# Swapping side chains on a nanobody against a plant AMP-dependent synthetase/ligase

The binder covers a helical stretch near the target's C-terminus and a short loop beside it, a surface mixing greasy, polar and charged side chains. The target is an AMP-dependent synthetase/ligase domain-containing protein from Pentapetalae, possibly just one domain of it, and the binder is a 112-residue nanobody. Nothing here has been assayed: every structure and binding effect is a model's prediction.

Target: MILSGENVEPSVIEEAAMRSSLIQQIVVIGQDQRRLGAIIVPNREEVSLEAKKLMSSSSSIQETEAVKKILREELRKWTWDCSFQVNGPVLVVEEAFTVDNGLMTPTMKVKRDQVSSLYRHQIEELYK

Starting nanobody: EVQLVESGGGLVQAGGSLRLSCVASGIDLQKNNFAWYRQPPGNERDWVATIVQDYTIKADSVKGRFTVSRDNAKNTLYLQMNSLEPEDTATYYCWDNPNDIWGQGTLVTVSS

Predicted complex (target, then binder):
Amino acid sequence: MILSGENVEPSVIEEAAMRSSLIQQIVVIGQDQRRLGAIIVPNREEVSLEAKKLMSSSSSIQETEAVKKILREELRKWTWDCSFQVNGPVLVVEEAFTVDNGLMTPTMKVKRDQVSSLYRHQIEELYK
Amino acid sequence: EVQLVESGGGLVQAGGSLRLSCVASGIDLQKNNFAWYRQPPGNERDWVATIVQDYTIKADSVKGRFTVSRDNAKNTLYLQMNSLEPEDTATYYCWDNPNDIWGQGTLVTVSS
């Protein structure tokens, strides 16, 4: 993956981020962008509990905004020591990547190119 | 040469249905990823749906009403549009996601 002319290995960031109990799956994005972003499938139950806590302490925050904020903090927490940081947009998706839906290999690796293609419109909107 | 040709558009009453076709040539529909977009009169193109393999995602405005499918023998992508509303009036395009190739479009007009 190329970021501002530098070669980035996204799997290093993804493996670090998946140590979080709040992140079920992650795909690092940002090919040819200035900032790395991510597509995240959250662990729904865990993230919902954290979102409710944040919403009860702030009367103006929406659940989708709370989820994004929580996942950004989780990314920062678990990937702080990586050579490259995910400082760009985060896309939260609810459908898991599986062998059955064609987004994961039988060897249990997420198909980065297929996931990026599926969400290309959403990714482009976020990097505007 | 890669080509995408949309058809099936026309005039339909609100609440009606239409099925659009996108015939692909020069590419294998199964190997590429495709999307449907629409351009309402005087507006920018809006994303409608994307298909990767057999998995689809759709814009919220069309969930429950539109379905994407394909016929591999005919190398054809379909958009089944049900419960059409006047706001669905647009030129509909299929698009080859990775190669940025568009069809010429097919006009759908939904009258109230």

Numbering runs sequentially along each chain, with no antibody scheme. The target's helical stretch spans Q114 to Q122, and its loop D100 to L103. Every swap is in the binder, and each mutant is built on and compared with the running best.

## N97->D

Does N97->D make the binder–target association less stable?

Result: Yes, the association is predicted to be less stable.

In CDR3, N97 hydrogen-bonds to the side chain and backbone of target S117, and through its own backbone to target R120. Aspartate gains a salt bridge with R120 but loses both backbone bonds. In this setting, the trade apparently does not pay, and the starting design stays.

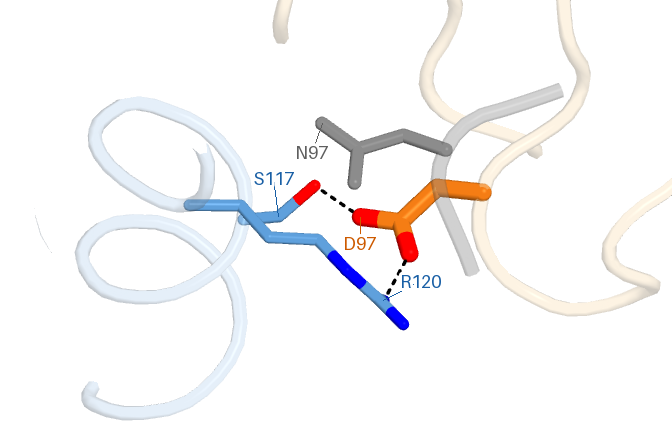
N97->D beside target S117 and R120, with the old side chain gray, the new one orange and target residues blue. The close-ups each come from a single predicted structure, whose polar contacts are dashed; some don't hold up in repeat predictions, and the text doesn't count them.

## T50->S and Y55->F

Is the mutant with T50->S and Y55->F better, worse or a tie?

Result: A predicted tie.

Both sit in CDR2. Serine, a methyl shorter, only grazes target L118, where threonine rested against it. Phenylalanine keeps tyrosine's contacts with target E95, N101, L103 and L118, suggesting the hydroxyl adds little. Neither swap is kept.

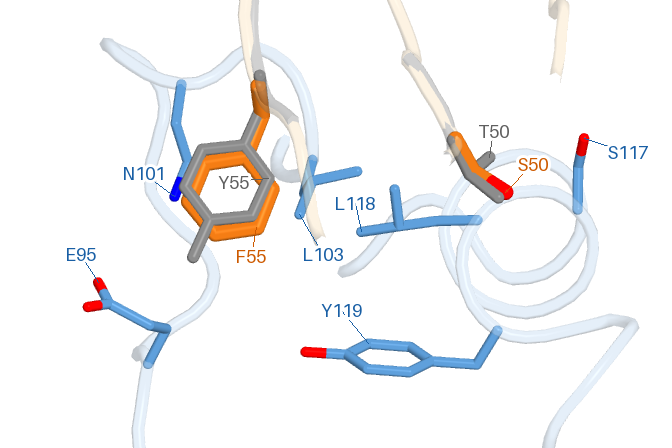
T50->S and Y55->F with target E95, N101, L103 and L118.

## Y55->N

Suppose Y55->N were present. Would this be a poorer binder?

Result: No, the model expects a better one.

Asparagine gives up target E95, still touches N101, L103 and L118, and adds a hydrogen bond to N101's backbone. A small amide that pairs with the loop seems to suit this spot better than a ring, even though binder N97 loses its bond to target S117's backbone. This becomes the running best.

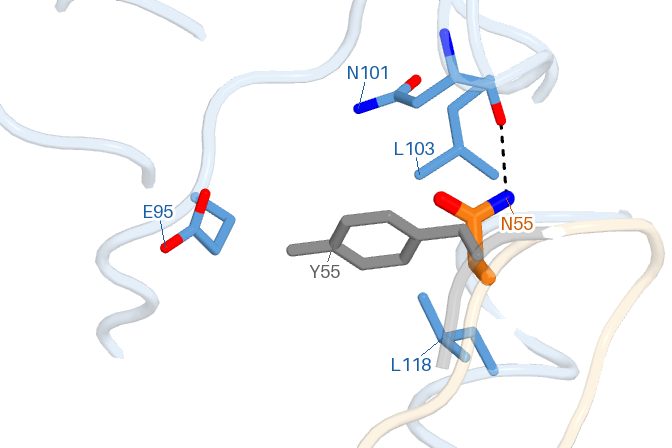
Y55->N among target E95, N101, L103 and L118.

## T50->V and I57->T

What happens to binding with T50->V and I57->T?

Result: It likely drops sharply.

In the running best, both CDR2 residues lean on target L118, and I57 also meets Y119. One swap removes a hydroxyl, while the other adds one at a greasy contact. The model cannot place this mutant reliably, so the cause is unclear and both are dropped.

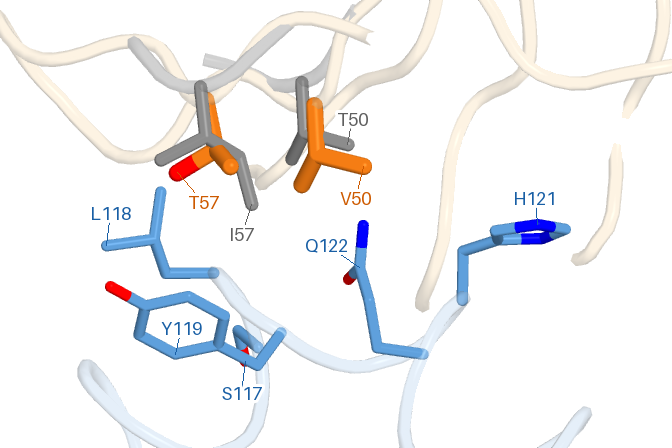
T50->V and I57->T laid onto the earlier pose, near target L118 and Y119.

## L29->I and D54->S

Do L29->I and D54->S make the binder stick better?

Result: Yes, predicted binding improves.

Position 29, in CDR1, has no lasting target contact before or after. In CDR2, D54 had none either, but serine hydrogen-bonds to target N101's backbone. Neighboring binder Q53 now touches target G102 and bonds to Q114. A neutral hydroxyl plausibly settles against this loop more easily than an acid, though the swaps are not tested apart. Both join the running best.

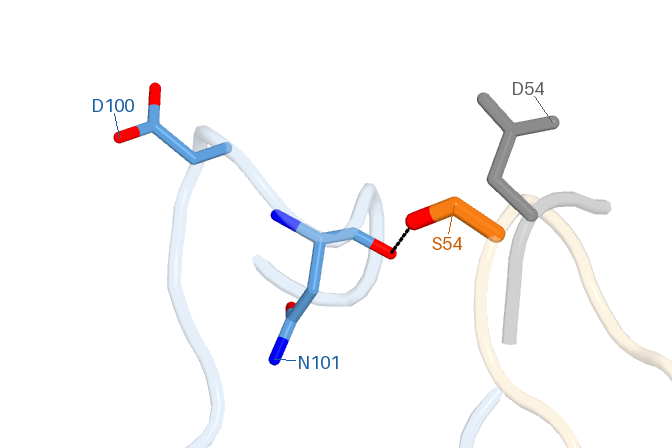
D54->S beside target D100 and N101.

## V52->L

What's V52->L likely to do to binding?

Result: Likely very little.

V52, in CDR2, nestles against target Q114, S117 and L118. With the longer leucine, the binder docks differently, and this residue meets E95 and L118 instead. The new arrangement offers no clear gain, so valine stays.

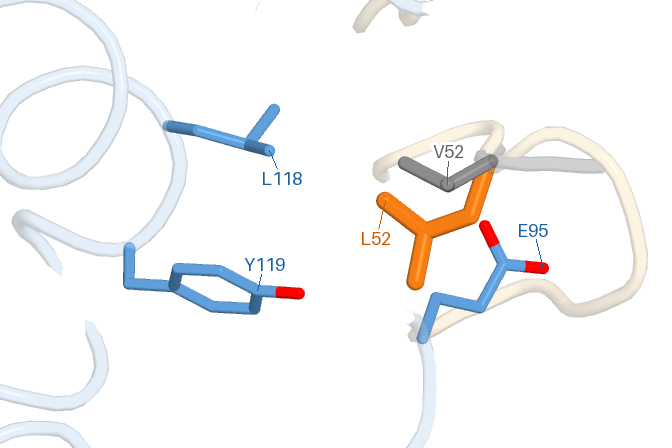
V52->L with target E95, L118 and Y119, the old binder laid onto the new pose.

## Q53->M and N55->P

Do Q53->M and N55->P make the association less stable?

Result: Yes, far less stable in the prediction.

No dependable pose emerges. Methionine cannot reproduce Q53's hydrogen bond to target Q114, and proline lacks the amide side chain N55 offers to target N101. Either loss could matter, and neither swap is kept.

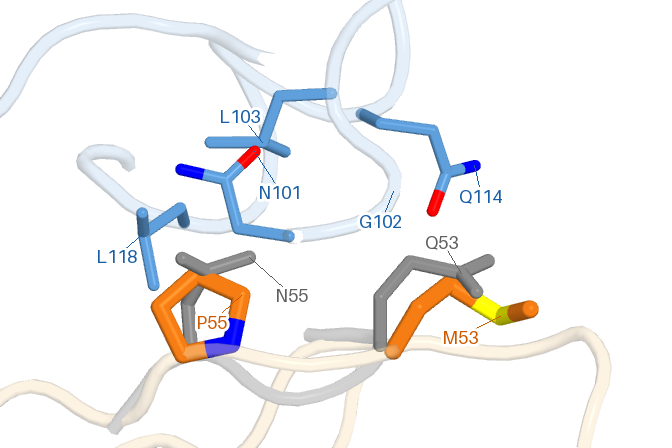
Q53->M and N55->P laid onto the earlier pose, near target N101, G102 and Q114.

## T50->D and N97->L

Better, worse or tie: where does T50->D with N97->L fall?

Result: Predicted to be much worse.

The first swap puts a charge where threonine touches greasy target L118. The second makes a hydrogen-bonding partner of target R120 nonpolar. Both look like mismatches, but without a trustworthy pose that remains a guess. The running best stands.

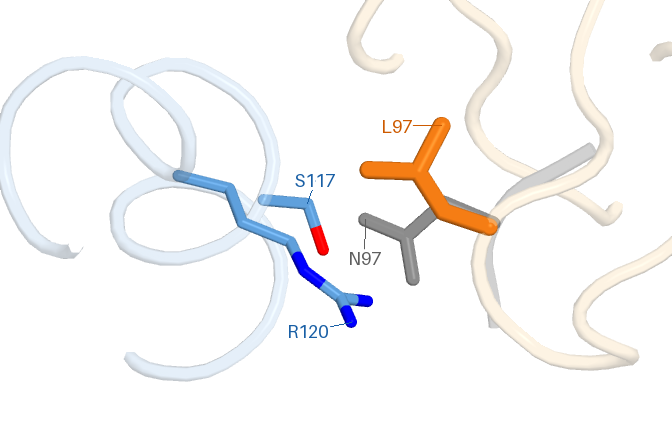
N97->L laid onto the earlier pose, beside target S117 and R120.

## T50->I and N55->K

Suppose T50->I and N55->K were present. Would the binder be poorer?

Result: Yes, far poorer by the model's estimate.

The model finds no convincing placement. Isoleucine adds bulk against target L118, and lysine brings a long, charged chain where asparagine fits among target N101, L103 and L118. Crowding is plausible at either site, and both swaps are discarded.

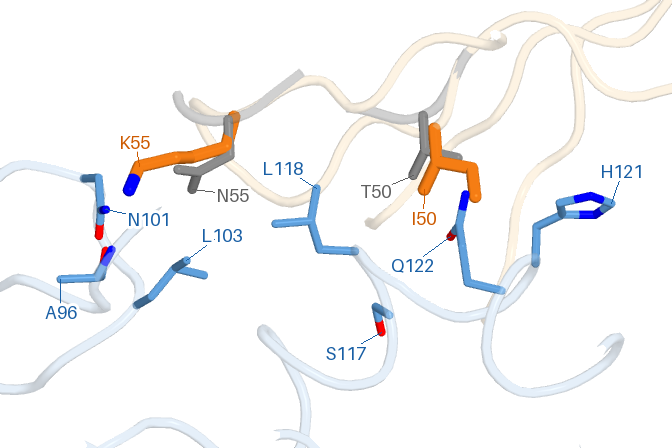
T50->I and N55->K laid onto the earlier pose, near target N101, L103 and L118.

## N55->P

What happens to binding with N55->P alone?

Result: It likely falls steeply.

The docking becomes uncertain, so proline is damaging even without Q53->M. Losing the bond to target N101 is probably only part of the reason, since tyrosine and phenylalanine hold a pose without it. Proline's rigid backbone may also distort CDR2. N55 stays.

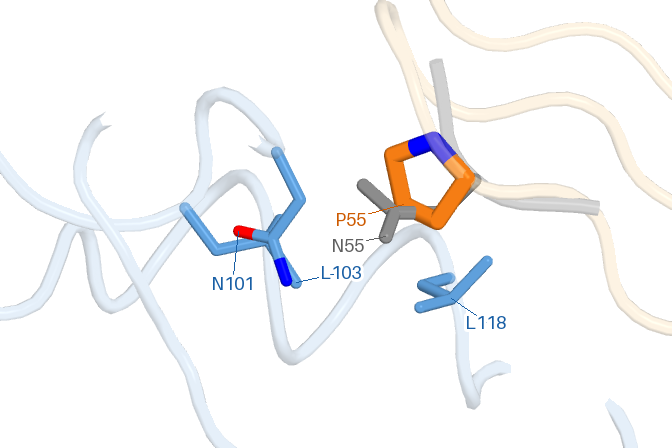
N55->P laid onto the earlier pose, with target N101, L103 and L118.

## V52->I

Does V52->I help the binder stick?

Result: No, predicted binding is much worse.

The binder shifts, and position 52 trades target Q114 and S117 for E95 and Y119 while keeping L118. Leucine also shifts the pose, yet ties, and the contacts do not explain the difference. Valine stays.

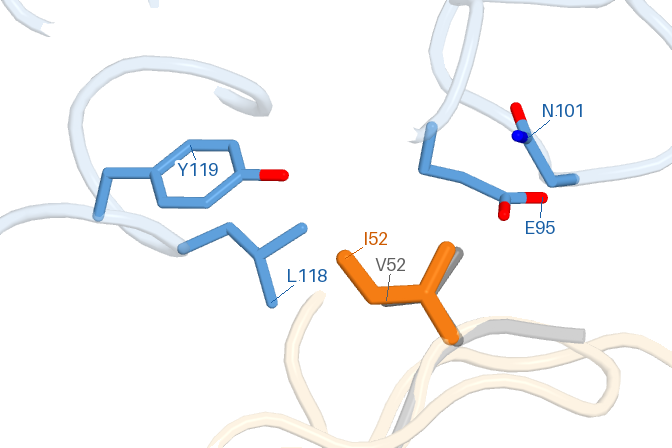
V52->I with target E95, L118 and Y119, the old binder laid onto the new pose.

## N33->D and N55->D

What are N33->D and N55->D likely to do to binding?

Result: Likely diminish it greatly.

N33, in CDR1, hydrogen-bonds to target S117, and N55 to target N101's backbone. Aspartate keeps their shape but is charged and has no side-chain hydrogen to donate. That may explain why no reliable pose is found, though neither swap can be singled out. Both are dropped.

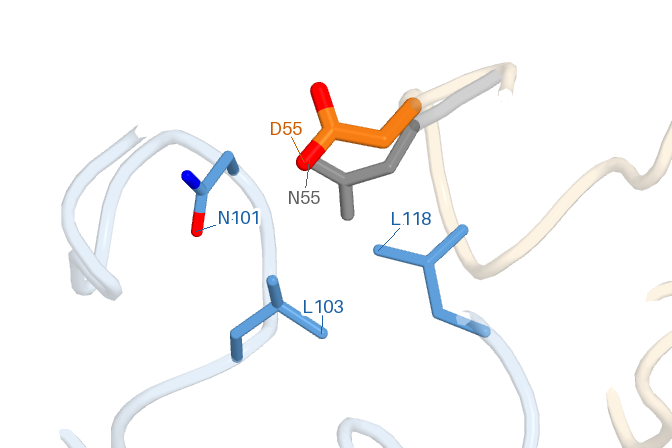
N55->D laid onto the earlier pose, with target N101, L103 and L118.

## V52->L and D100->K

Do V52->L and D100->K destabilize the association?

Result: Yes, the model predicts a large loss of stability.

The binder's D100, in CDR3, has no regular target contact, and V52->L alone is a tie. Reversing the charge therefore seems costly alongside leucine, but there is no firm pose to show why. The running best is unchanged.

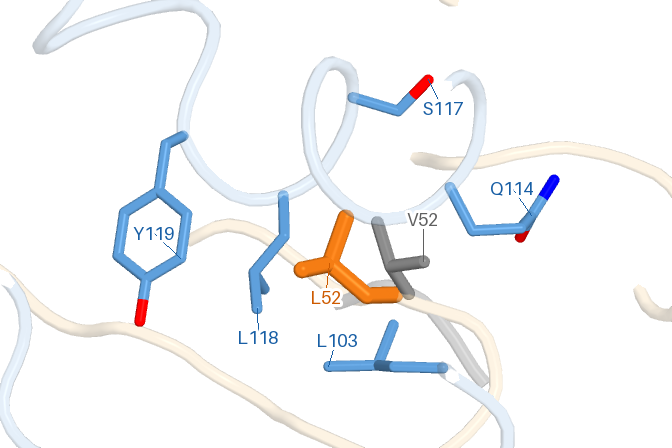
V52->L laid onto the earlier pose, near target Q114, S117 and L118.

## I57->T and W95->Q

Would you tag I57->T with W95->Q as better, worse or a tie?

Result: The model calls it a tie.

Threonine still touches target L118 and Y119 and adds a bond to L118's backbone. In CDR3, glutamine hardly reaches target R120, which tryptophan lay against. Binder framework residues Y37 and W47 gain bonds to target H121, while N33, T50 and Q53 each lose a contact. Gains and losses seem to cancel, and neither swap is kept.

Threonine's tolerance here casts suspicion on T50->V in their earlier pairing, although the backgrounds differ.

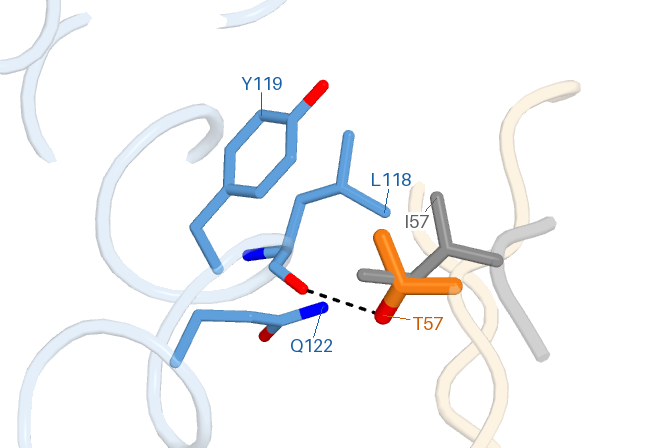
I57->T beside target L118, Y119 and Q122.

## S54->P

Suppose S54->P were present. Would the binder be poorer?

Result: Yes, it is expected to be poorer.

Proline touches target N101 but loses serine's hydrogen bond. Binder Q53 lets go of target G102 and Q114, and binder N33 no longer rests against target S117. This suggests serine helps position its neighbors, and it stays.

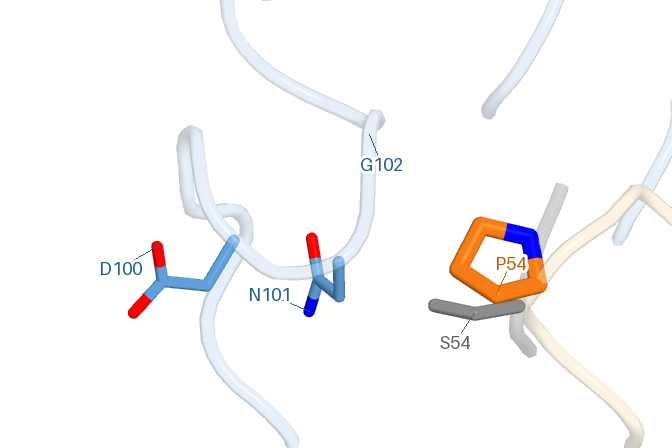
S54->P beside target D100, N101 and G102.

## N97->D and D100->K

What happens to binding with N97->D and D100->K?

Result: It likely goes up.

N97 by now contacts only target R120. Aspartate keeps that packing, replaces the hydrogen bond with a salt bridge and bonds to target S117. Unlike in the starting design, there is no bond to S117's backbone left to lose, which may make the trade worthwhile.

Binder K100 lands near the likewise positive R120, so its contacts suggest no benefit. Neither swap is isolated in this background, and the pair enters the running best together.

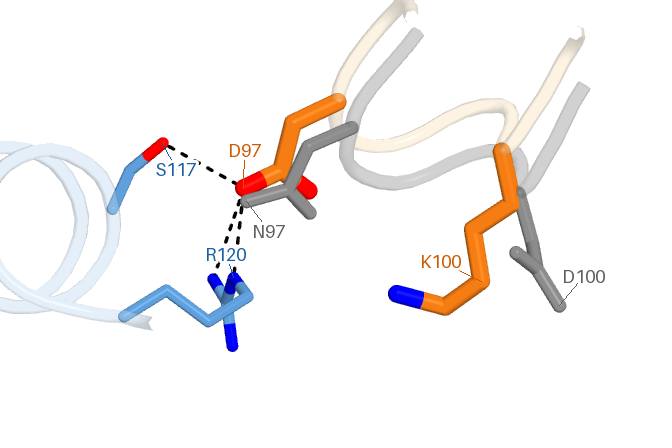
N97->D and D100->K with target S117 and R120.

## V52->L and S54->P

Do V52->L and S54->P make the binder stick better?

Result: No, predicted binding gets worse.

Leucine keeps only target L118, and proline again forfeits the bond to target N101. Binder Q53 loses target G102 and Q114, and binder T50 loses L118. New bonds from binder N33 to target S117's backbone and binder Y37 to target H121 apparently cannot compensate. Neither swap is kept.

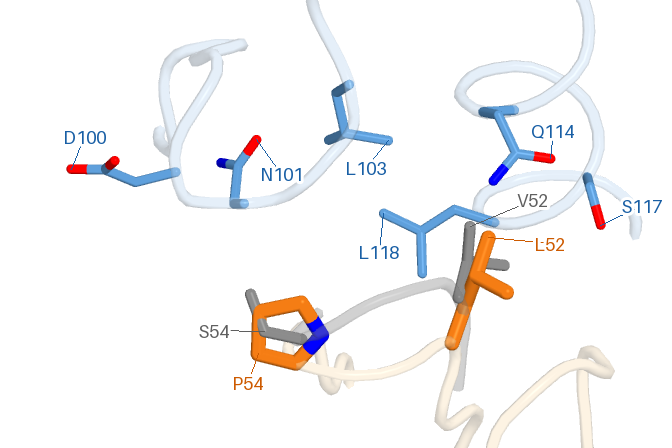
V52->L and S54->P with target N101, Q114, S117 and L118.

## What this target wants

The best design carries L29->I, D54->S, Y55->N, N97->D and D100->K. It is predicted to bind far better than the start, with moderate confidence in the modelled interface.

Final nanobody: EVQLVESGGGLVQAGGSLRLSCVASGIDIQKNNFAWYRQPPGNERDWVATIVQSNTIKADSVKGRFTVSRDNAKNTLYLQMNSLEPEDTATYYCWDDPNKIWGQGTLVTVSS

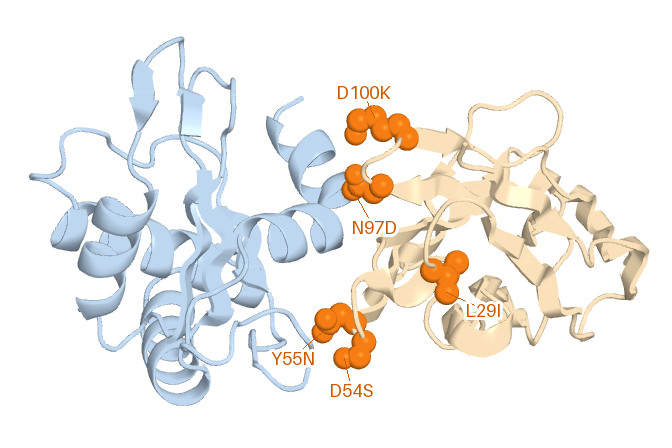
The final complex, target pale blue and binder pale orange, with side chains that differ from the start as orange spheres.

Along the target's loop, the predictions favor neutral hydrogen-bonding residues in CDR2: S54 and N55 for the backbone of N101, and Q53 to bridge G102 and Q114. Around target L118, they favor compact, uncharged side chains: T50, V52 and I57, with serine at 50 and threonine at 57 each tolerated in a paired swap.

Further along the helix, binder N33 bonds to target S117, W47 covers H121 and Q122, and W95 lies against R120. An acid at binder 97 pairs with R120, but is favored only in the later background, together with K100.

The predictions argue against proline at 54 or 55 and isoleucine at 52. Mutants with a charge at 33 or 55, leucine at 97, or valine, isoleucine or aspartate at 50 also fare badly, though each carries a second swap that may share the blame.